The target is human Arf-GAP with coiled-coil, ANK repeat and PH domain-containing protein 2, specifically its Arf-GAP domain.

Target sequence: ESALQRVQCIPGNASCCDCGLADPRWASINLGITLCIECSGIHRSLGVHFSKVRSLTLDTWEPELLKLMCELGNDVINRVYEANVEKMGIKKPQPGQRQEKEAYIRAKYVERKFVDKYSISL

Starting minibinder: MSKKEELKRVARFNFLIFLLQKLVAHLDKVEEMEEKGIDTKKLRKAFKKYMKDLRKEFEKFEKKIDQ

Predicted complex (target, then binder):
Amino acid sequence: ESALQRVQCIPGNASCCDCGLADPRWASINLGITLCIECSGIHRSLGVHFSKVRSLTLDTWEPELLKLMCELGNDVINRVYEANVEKMGIKKPQPGQRQEKEAYIRAKYVERKFVDKYSISL
Amino acid sequence: MSKKEELKRVARFNFLIFLLQKLVAHLDKVEEMEEKGIDTKKLRKAFKKYMKDLRKEFEKFEKKIDQ
Repeated sequence: ESALQRVQCIPGNASCCDCGLADPRWASINLGITLCIECSGIHRSLGVHFSKVRSLTLDTWEPELLKLMCELGNDVINRVYEANVEKMGIKKPQPGQRQEKEAYIRAKYVERKFVDKYSISL
Repeated sequence: MSKKEELKRVARFNFLIFLLQKLVAHLDKVEEMEEKGIDTKKLRKAFKKYMKDLRKEFEKFEKKIDQ
């Protein structure tokens, strides 16, 4: 069973975590999410401190890292990172809306605007 | 679940994600050393151990999220 197949079968992972494009083939290994190619490129621009991108199809995966990817996933992560999106009236960007995706992804992961204010940061 | 308990779970989840980010940074350094031909066997063994420990912490957390 390929890394792509194992990871995509996790609830929420069949579509990009940030824009919903089907069949995401990239992952952020330090966030535990799946991403389409365009969102993965935006994540690379954030810097590895915020997001470390890896290919589900082209890269070799350490077994323990792959197991962790299967234990996290888009639904779990978005419960934290998009906790306040609906309350704030924020519209999640659609596939192809590159500028909107870039602004959303920075707000979500760098500025953490949608996370509950009482989250403990380290 | 009370609001306080939800905030504690979110805080622990963020802490575990922070630890994952640090562990991936360690992997990046190990990969840089390997590109230079440096022996990294001990460092990769440590990475494997820390990943296993972190997975166990996430497994405990995920069972509570599935409520």

Every structure and every effect on binding described here is a computer prediction, not a measurement.

The first candidate makes the substitution L7->I in the binder's first helix, and computed binding stays about the same. The model cannot place the binder reliably on the target with either side chain, so there are no contacts to interpret. The starting design remains the current lead.

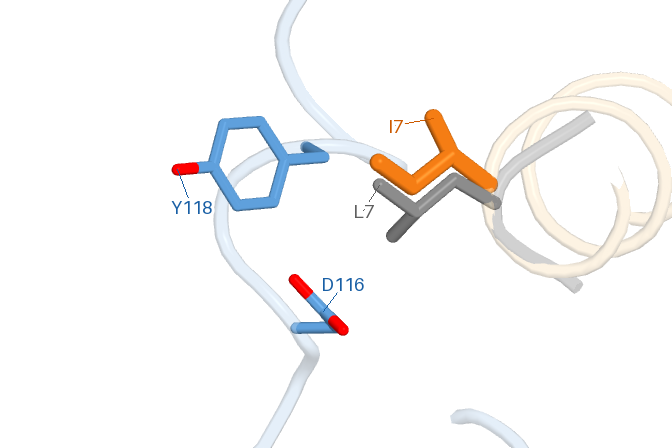
L7->I near target D116 and Y118, with the old side chain in gray, the new one in orange and target residues in blue. In every panel, a dashed line is a polar contact in that particular model; the text follows the consensus of the predictions, so the two can differ.

Next, R55->K and E59->K go into the second helix together, and the result is probably a weaker binder, by the model. The pair makes this helix more positive, but with no dependable binding position, the structure cannot say whether that matters. Neither is kept.

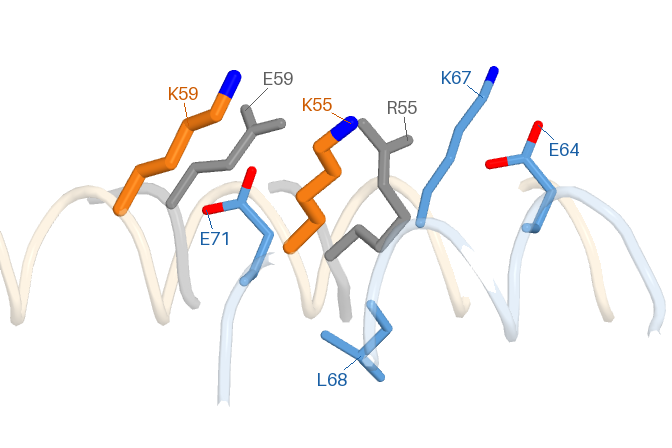
R55->K and E59->K, with target E64, K67, L68 and E71.

E6->K, a charge reversal early in the first helix, is expected to make no real difference. The binder's placement is still uncertain, and the starting design stays.

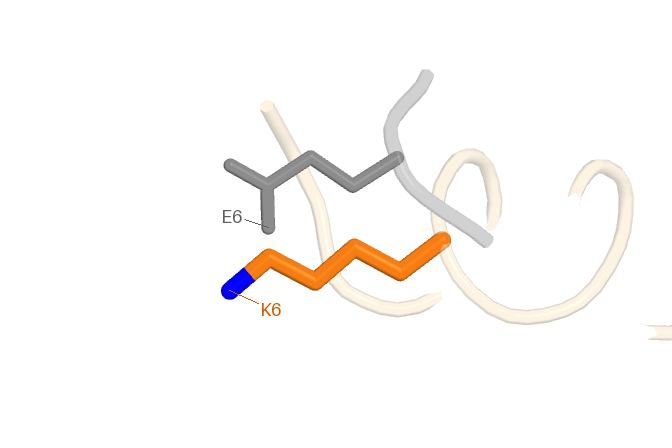
E6->K, with no target residue close enough to draw.

With M51->F and R55->E in the second helix, computed binding goes up sharply. The binder now has a well-defined place on the target: its F51 rests against target E64 and L68, and its E55 forms a salt bridge with target K67. A rigid aromatic ring plausibly covers the leucine well, while the acid one turn along suits the lysine. This candidate alone cannot divide the credit between them. It becomes the current lead.

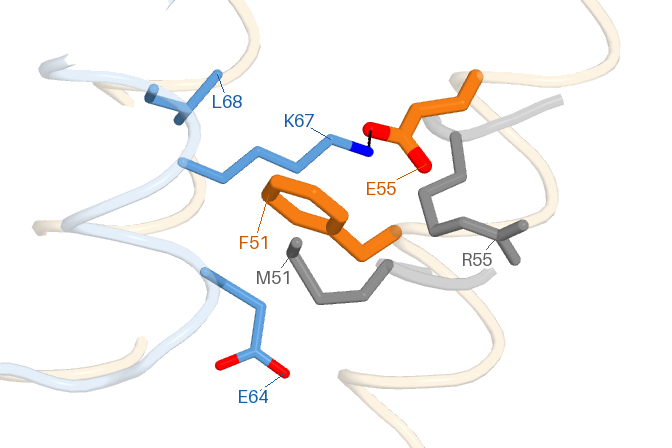
M51->F and R55->E with target E64, K67 and L68, the old binder superimposed on the new pose.

Combining F13->L in the first helix with F51->R is expected to hurt. Binder F13 lies against target V76, I77 and V80, whereas the smaller leucine keeps only V76. Binder R51 still touches target L68 and adds salt bridges to E64 and E71, while binder N14 loses its hydrogen bonds to target S121. The new charge pairs apparently do not make up for what is lost, though either substitution could be responsible. Both phenylalanines stay.

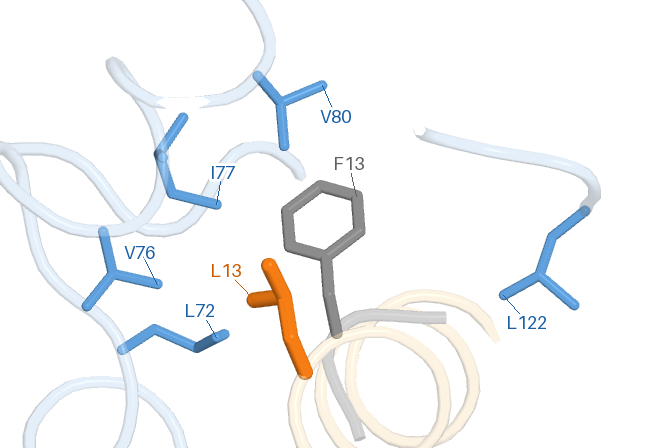
F13->L, with target L72, V76, I77, V80 and L122.

N14->Y, in the first helix, leaves computed binding essentially level. The asparagine hydrogen bonds to target S121, including its backbone. Tyrosine instead bonds to the backbone of target S119 and I120 and lies against both, while binder L20 and V24 lose touch with target L31 and N30. This looks like an even trade, and the current lead is unchanged.

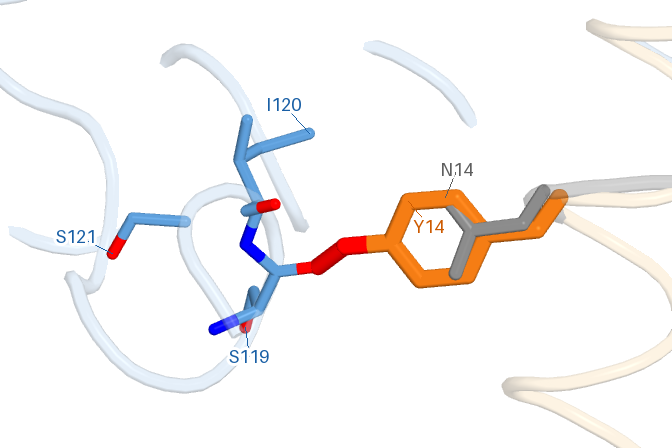
N14->Y, with target S119, I120 and S121.

At the same position, N14->L is expected to give a stronger binder. The contacts do not explain this well, since leucine gives up the hydrogen bonds to target S121 and only grazes L122. Binder F13 does gain contact with target L72, so the neighboring ring may sit better. Leucine also favors a helix more than asparagine or tyrosine does, which could contribute. L14 joins the current lead.

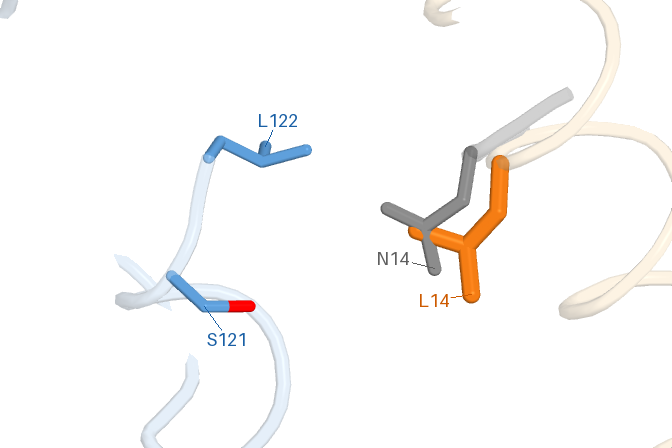
N14->L, with target S121 and L122.

Further along the first helix, L23->Q is about as likely to bind as the current lead, by the model. Leucine touches target E64, L65 and L68, and glutamine retains just L65, while binder R9 and V10 pick up target L122. The leucine's hydrophobic contact seems dispensable, but the substitution is not adopted.

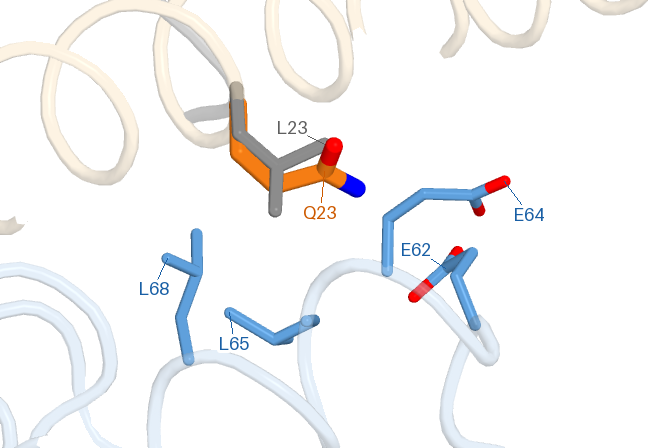
L23->Q, with target E62, E64, L65 and L68.

Pairing L23->Q with E55->R also leaves computed binding about where it was. Binder Q23 again touches target L65. At binder position 55, glutamate pairs with target K67 but sits near the like-charged E71; arginine pairs with target E64 and E71 but sits against the like-charged K67. Either charge thus meets both attraction and repulsion. Since restoring arginine costs little here, F51 looks like the main source of the earlier large gain. The current lead keeps L23 and E55.

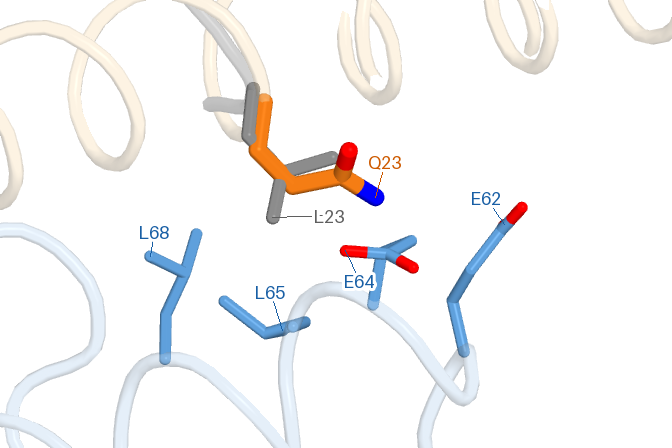
L23->Q in the paired candidate, with target E62, E64, L65 and L68.

The substitution E35->K in the first helix has no appreciable effect on predicted binding. Neither side chain makes a lasting contact with the target, which probably explains why the charge matters so little. It is not carried forward.

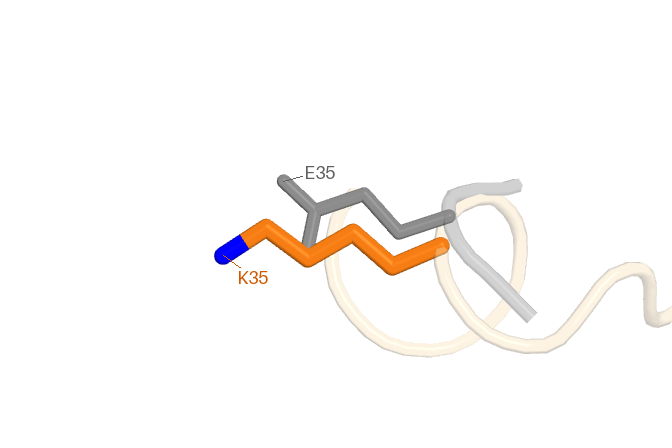
E35->K, with no target residue near enough to appear.

K42->E, in the second helix, is expected to neither help nor hurt. This position also lacks a steady partner on the target before and after the change. Small shifts elsewhere, such as binder I17 reaching target L122, bring no net benefit, and K42 stays.

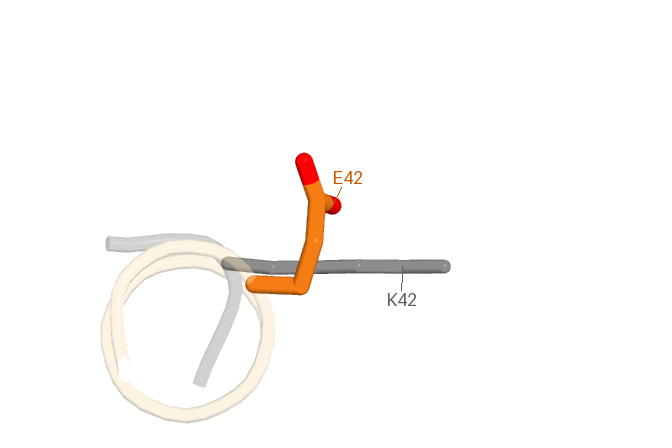
K42->E, with no target residue within drawing range.

A candidate carrying F13->D and K64->R is probably less likely to bind, by the model. In the current lead, F13 spans a hydrophobic patch made of target L72, V76, I77, V80 and L122. Aspartate keeps only V76 from that patch, although it forms a salt bridge with target R79. Binder position 64, in the second helix, has no steady target contact as lysine or arginine, so losing the ring is the likelier cause of any decline. Both substitutions are dropped.

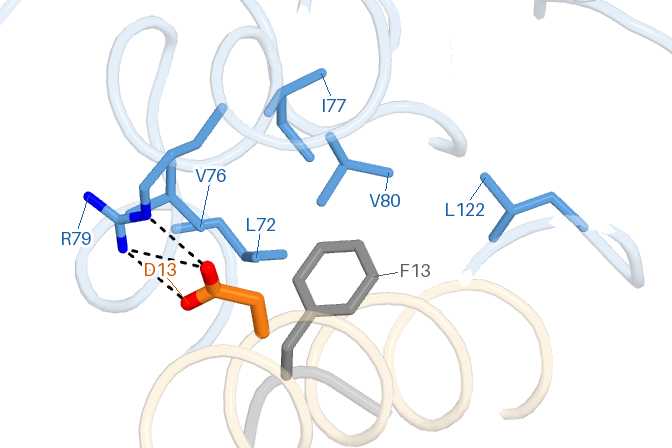
F13->D, with target L72, V76, I77, R79, V80 and L122.

With E6->K and L23->A together, computed binding goes up slightly. Neither new side chain does much directly: K6 brushes target I120, where glutamate had no steady contact, and A23 only skims target L65 and L68, which leucine lay against. Elsewhere, binder V10 gains contact with target I120, binder H26 hydrogen bonds to target E62, and binder E31 forms a salt bridge with target R54.

The smaller residue at 23 may let the first helix settle a little differently. Still, E6->K has been tested alone only in a design without a reliable placement, so its share is unknown. Both substitutions enter the current lead.

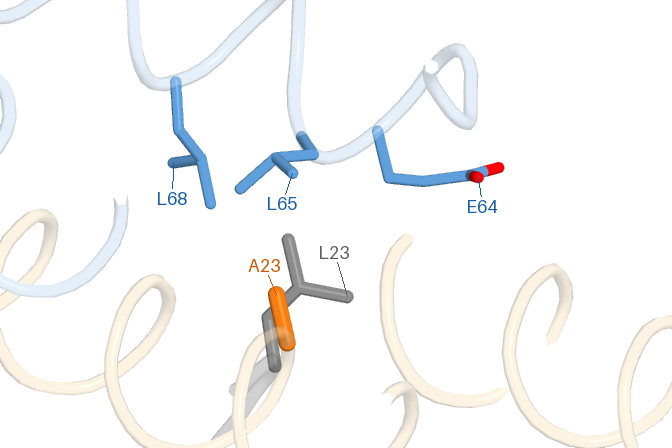
L23->A, with target E64, L65 and L68.

F13->E combined with E55->R is expected to be a weaker binder. Like aspartate, glutamate at 13 keeps target V76 and pairs with R79 but leaves the rest of the hydrophobic patch. Binder R9, V10 and L14 also lose their hold on target I120 and L122. Binder R55 swaps the salt bridge with target K67 for one with E71. That reversal was tolerated earlier, which points toward position 13. Neither is kept.

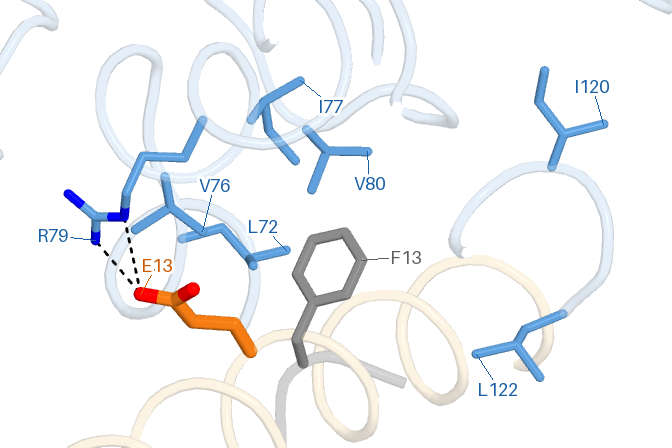
F13->E in the paired candidate, with target L72, V76, I77, R79, V80, I120 and L122.

L14->N and F51->M restore two starting residues, and computed binding goes down steeply. Binder M51 still touches target E64 and L68 and adds L65, but the binder as a whole shifts. Its residue 14 leaves target I120 to hydrogen bond with R112, its K3 and L7 meet target Y118 and K117, and its F13 loses target L72.

An earlier lead held a defined position with N14 and F51, so one reasonable inference is that the ring anchors the binder in a way flexible methionine cannot. Losing L14 probably adds to the cost. The current lead stands.

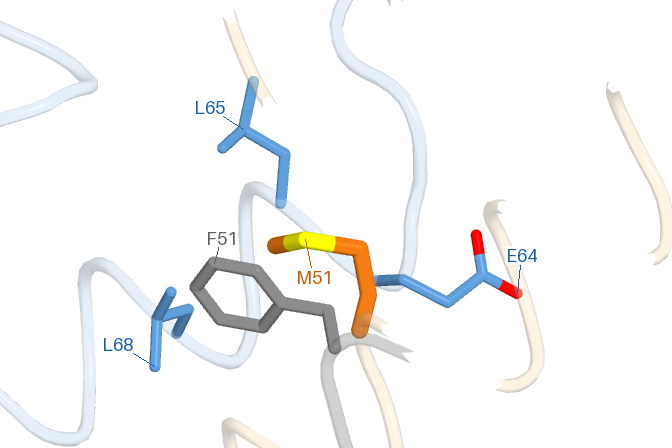
F51->M with target E64, L65 and L68, the old binder superimposed on the new pose.

On its own, F13->E makes the design less likely to bind, by the model. Glutamate again trades the ring's broad hydrophobic contact for target V76 and a salt bridge with R79, and binder R9, V10 and L14 again let go of target I120 and L122. This isolates position 13: the substitution is enough to lower predicted binding without E55->R. The charge pair appears to be a poor replacement for covering the patch, and F13 stays.

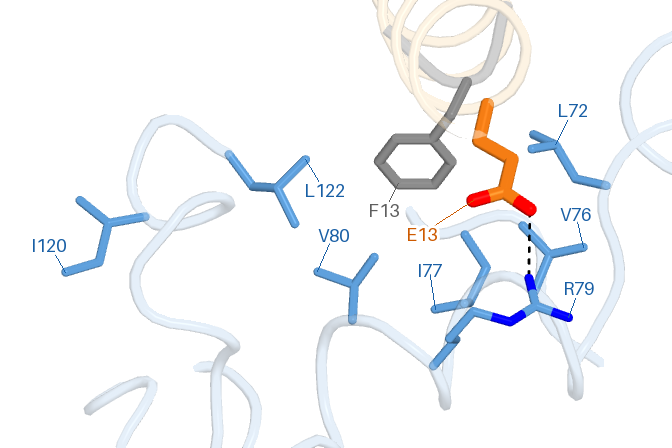
F13->E, with target L72, V76, I77, R79, V80, I120 and L122.

A23->M leaves computed binding roughly unchanged. Where alanine only skims the surface, methionine lies against target E62 and L65. However, binder H26 loses its hydrogen bond to target E62, and binder L14 and L20 lose target I120 and L31. The added bulk seems to exchange some contacts for others, so A23 is retained.

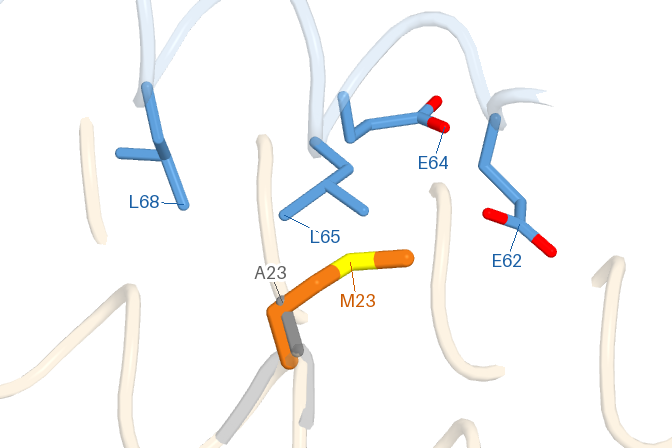
A23->M, with target E62, E64, L65 and L68.

The best design overall carries E6->K, N14->L, L23->A, M51->F and R55->E. It is expected to be a far stronger binder than the starting design, and its interface is predicted with confidence.

Final sequence: MSKKEKLKRVARFLFLIFLLQKAVAHLDKVEEMEEKGIDTKKLRKAFKKYFKDLEKEFEKFEKKIDQ

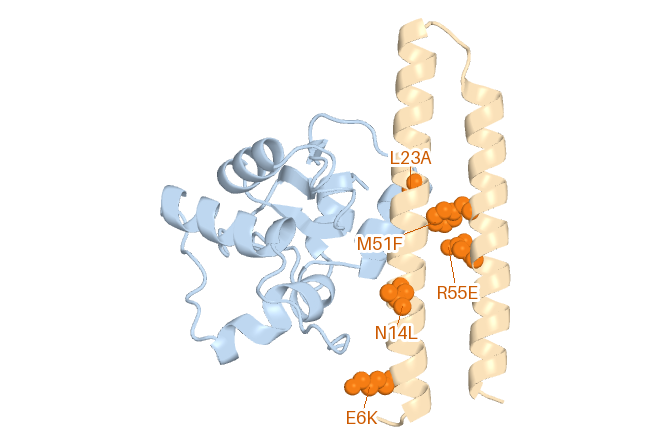
The final complex, with the target in pale blue, the binder in pale orange and side chains that differ from the start as orange spheres.

For this target, the predictions favor an aromatic anchor on each binder helix. F13 covers target L72, V76, I77, V80 and L122, while F51 rests on target E64 and L68. The evidence for F13 includes a single substitution, whereas that for F51 is inferred from paired ones. At binder position 14, beside target I120, leucine is favored over asparagine or tyrosine.

Around these anchors, the modelled interface is largely nonpolar. Binder L16, I17 and L19 meet the target helix bearing L68, E71 and L72, and binder L20 and V24 reach the target loop around I29 and N30. Polar pairs complete it: binder H26 with target E62, binder D28 and E31 with target K52, binder E31 also with target R54, and binder K48 with target E64. None of these binder positions was varied, so their individual importance is untested.

There is more freedom elsewhere on the binder. Position 23 tolerates several side chains, with alanine present in the best design, and positions 35, 42 and 55 accept either charge. What the predictions disfavor is giving up either phenylalanine for a smaller, more flexible or charged residue, even when the replacement gains a salt bridge.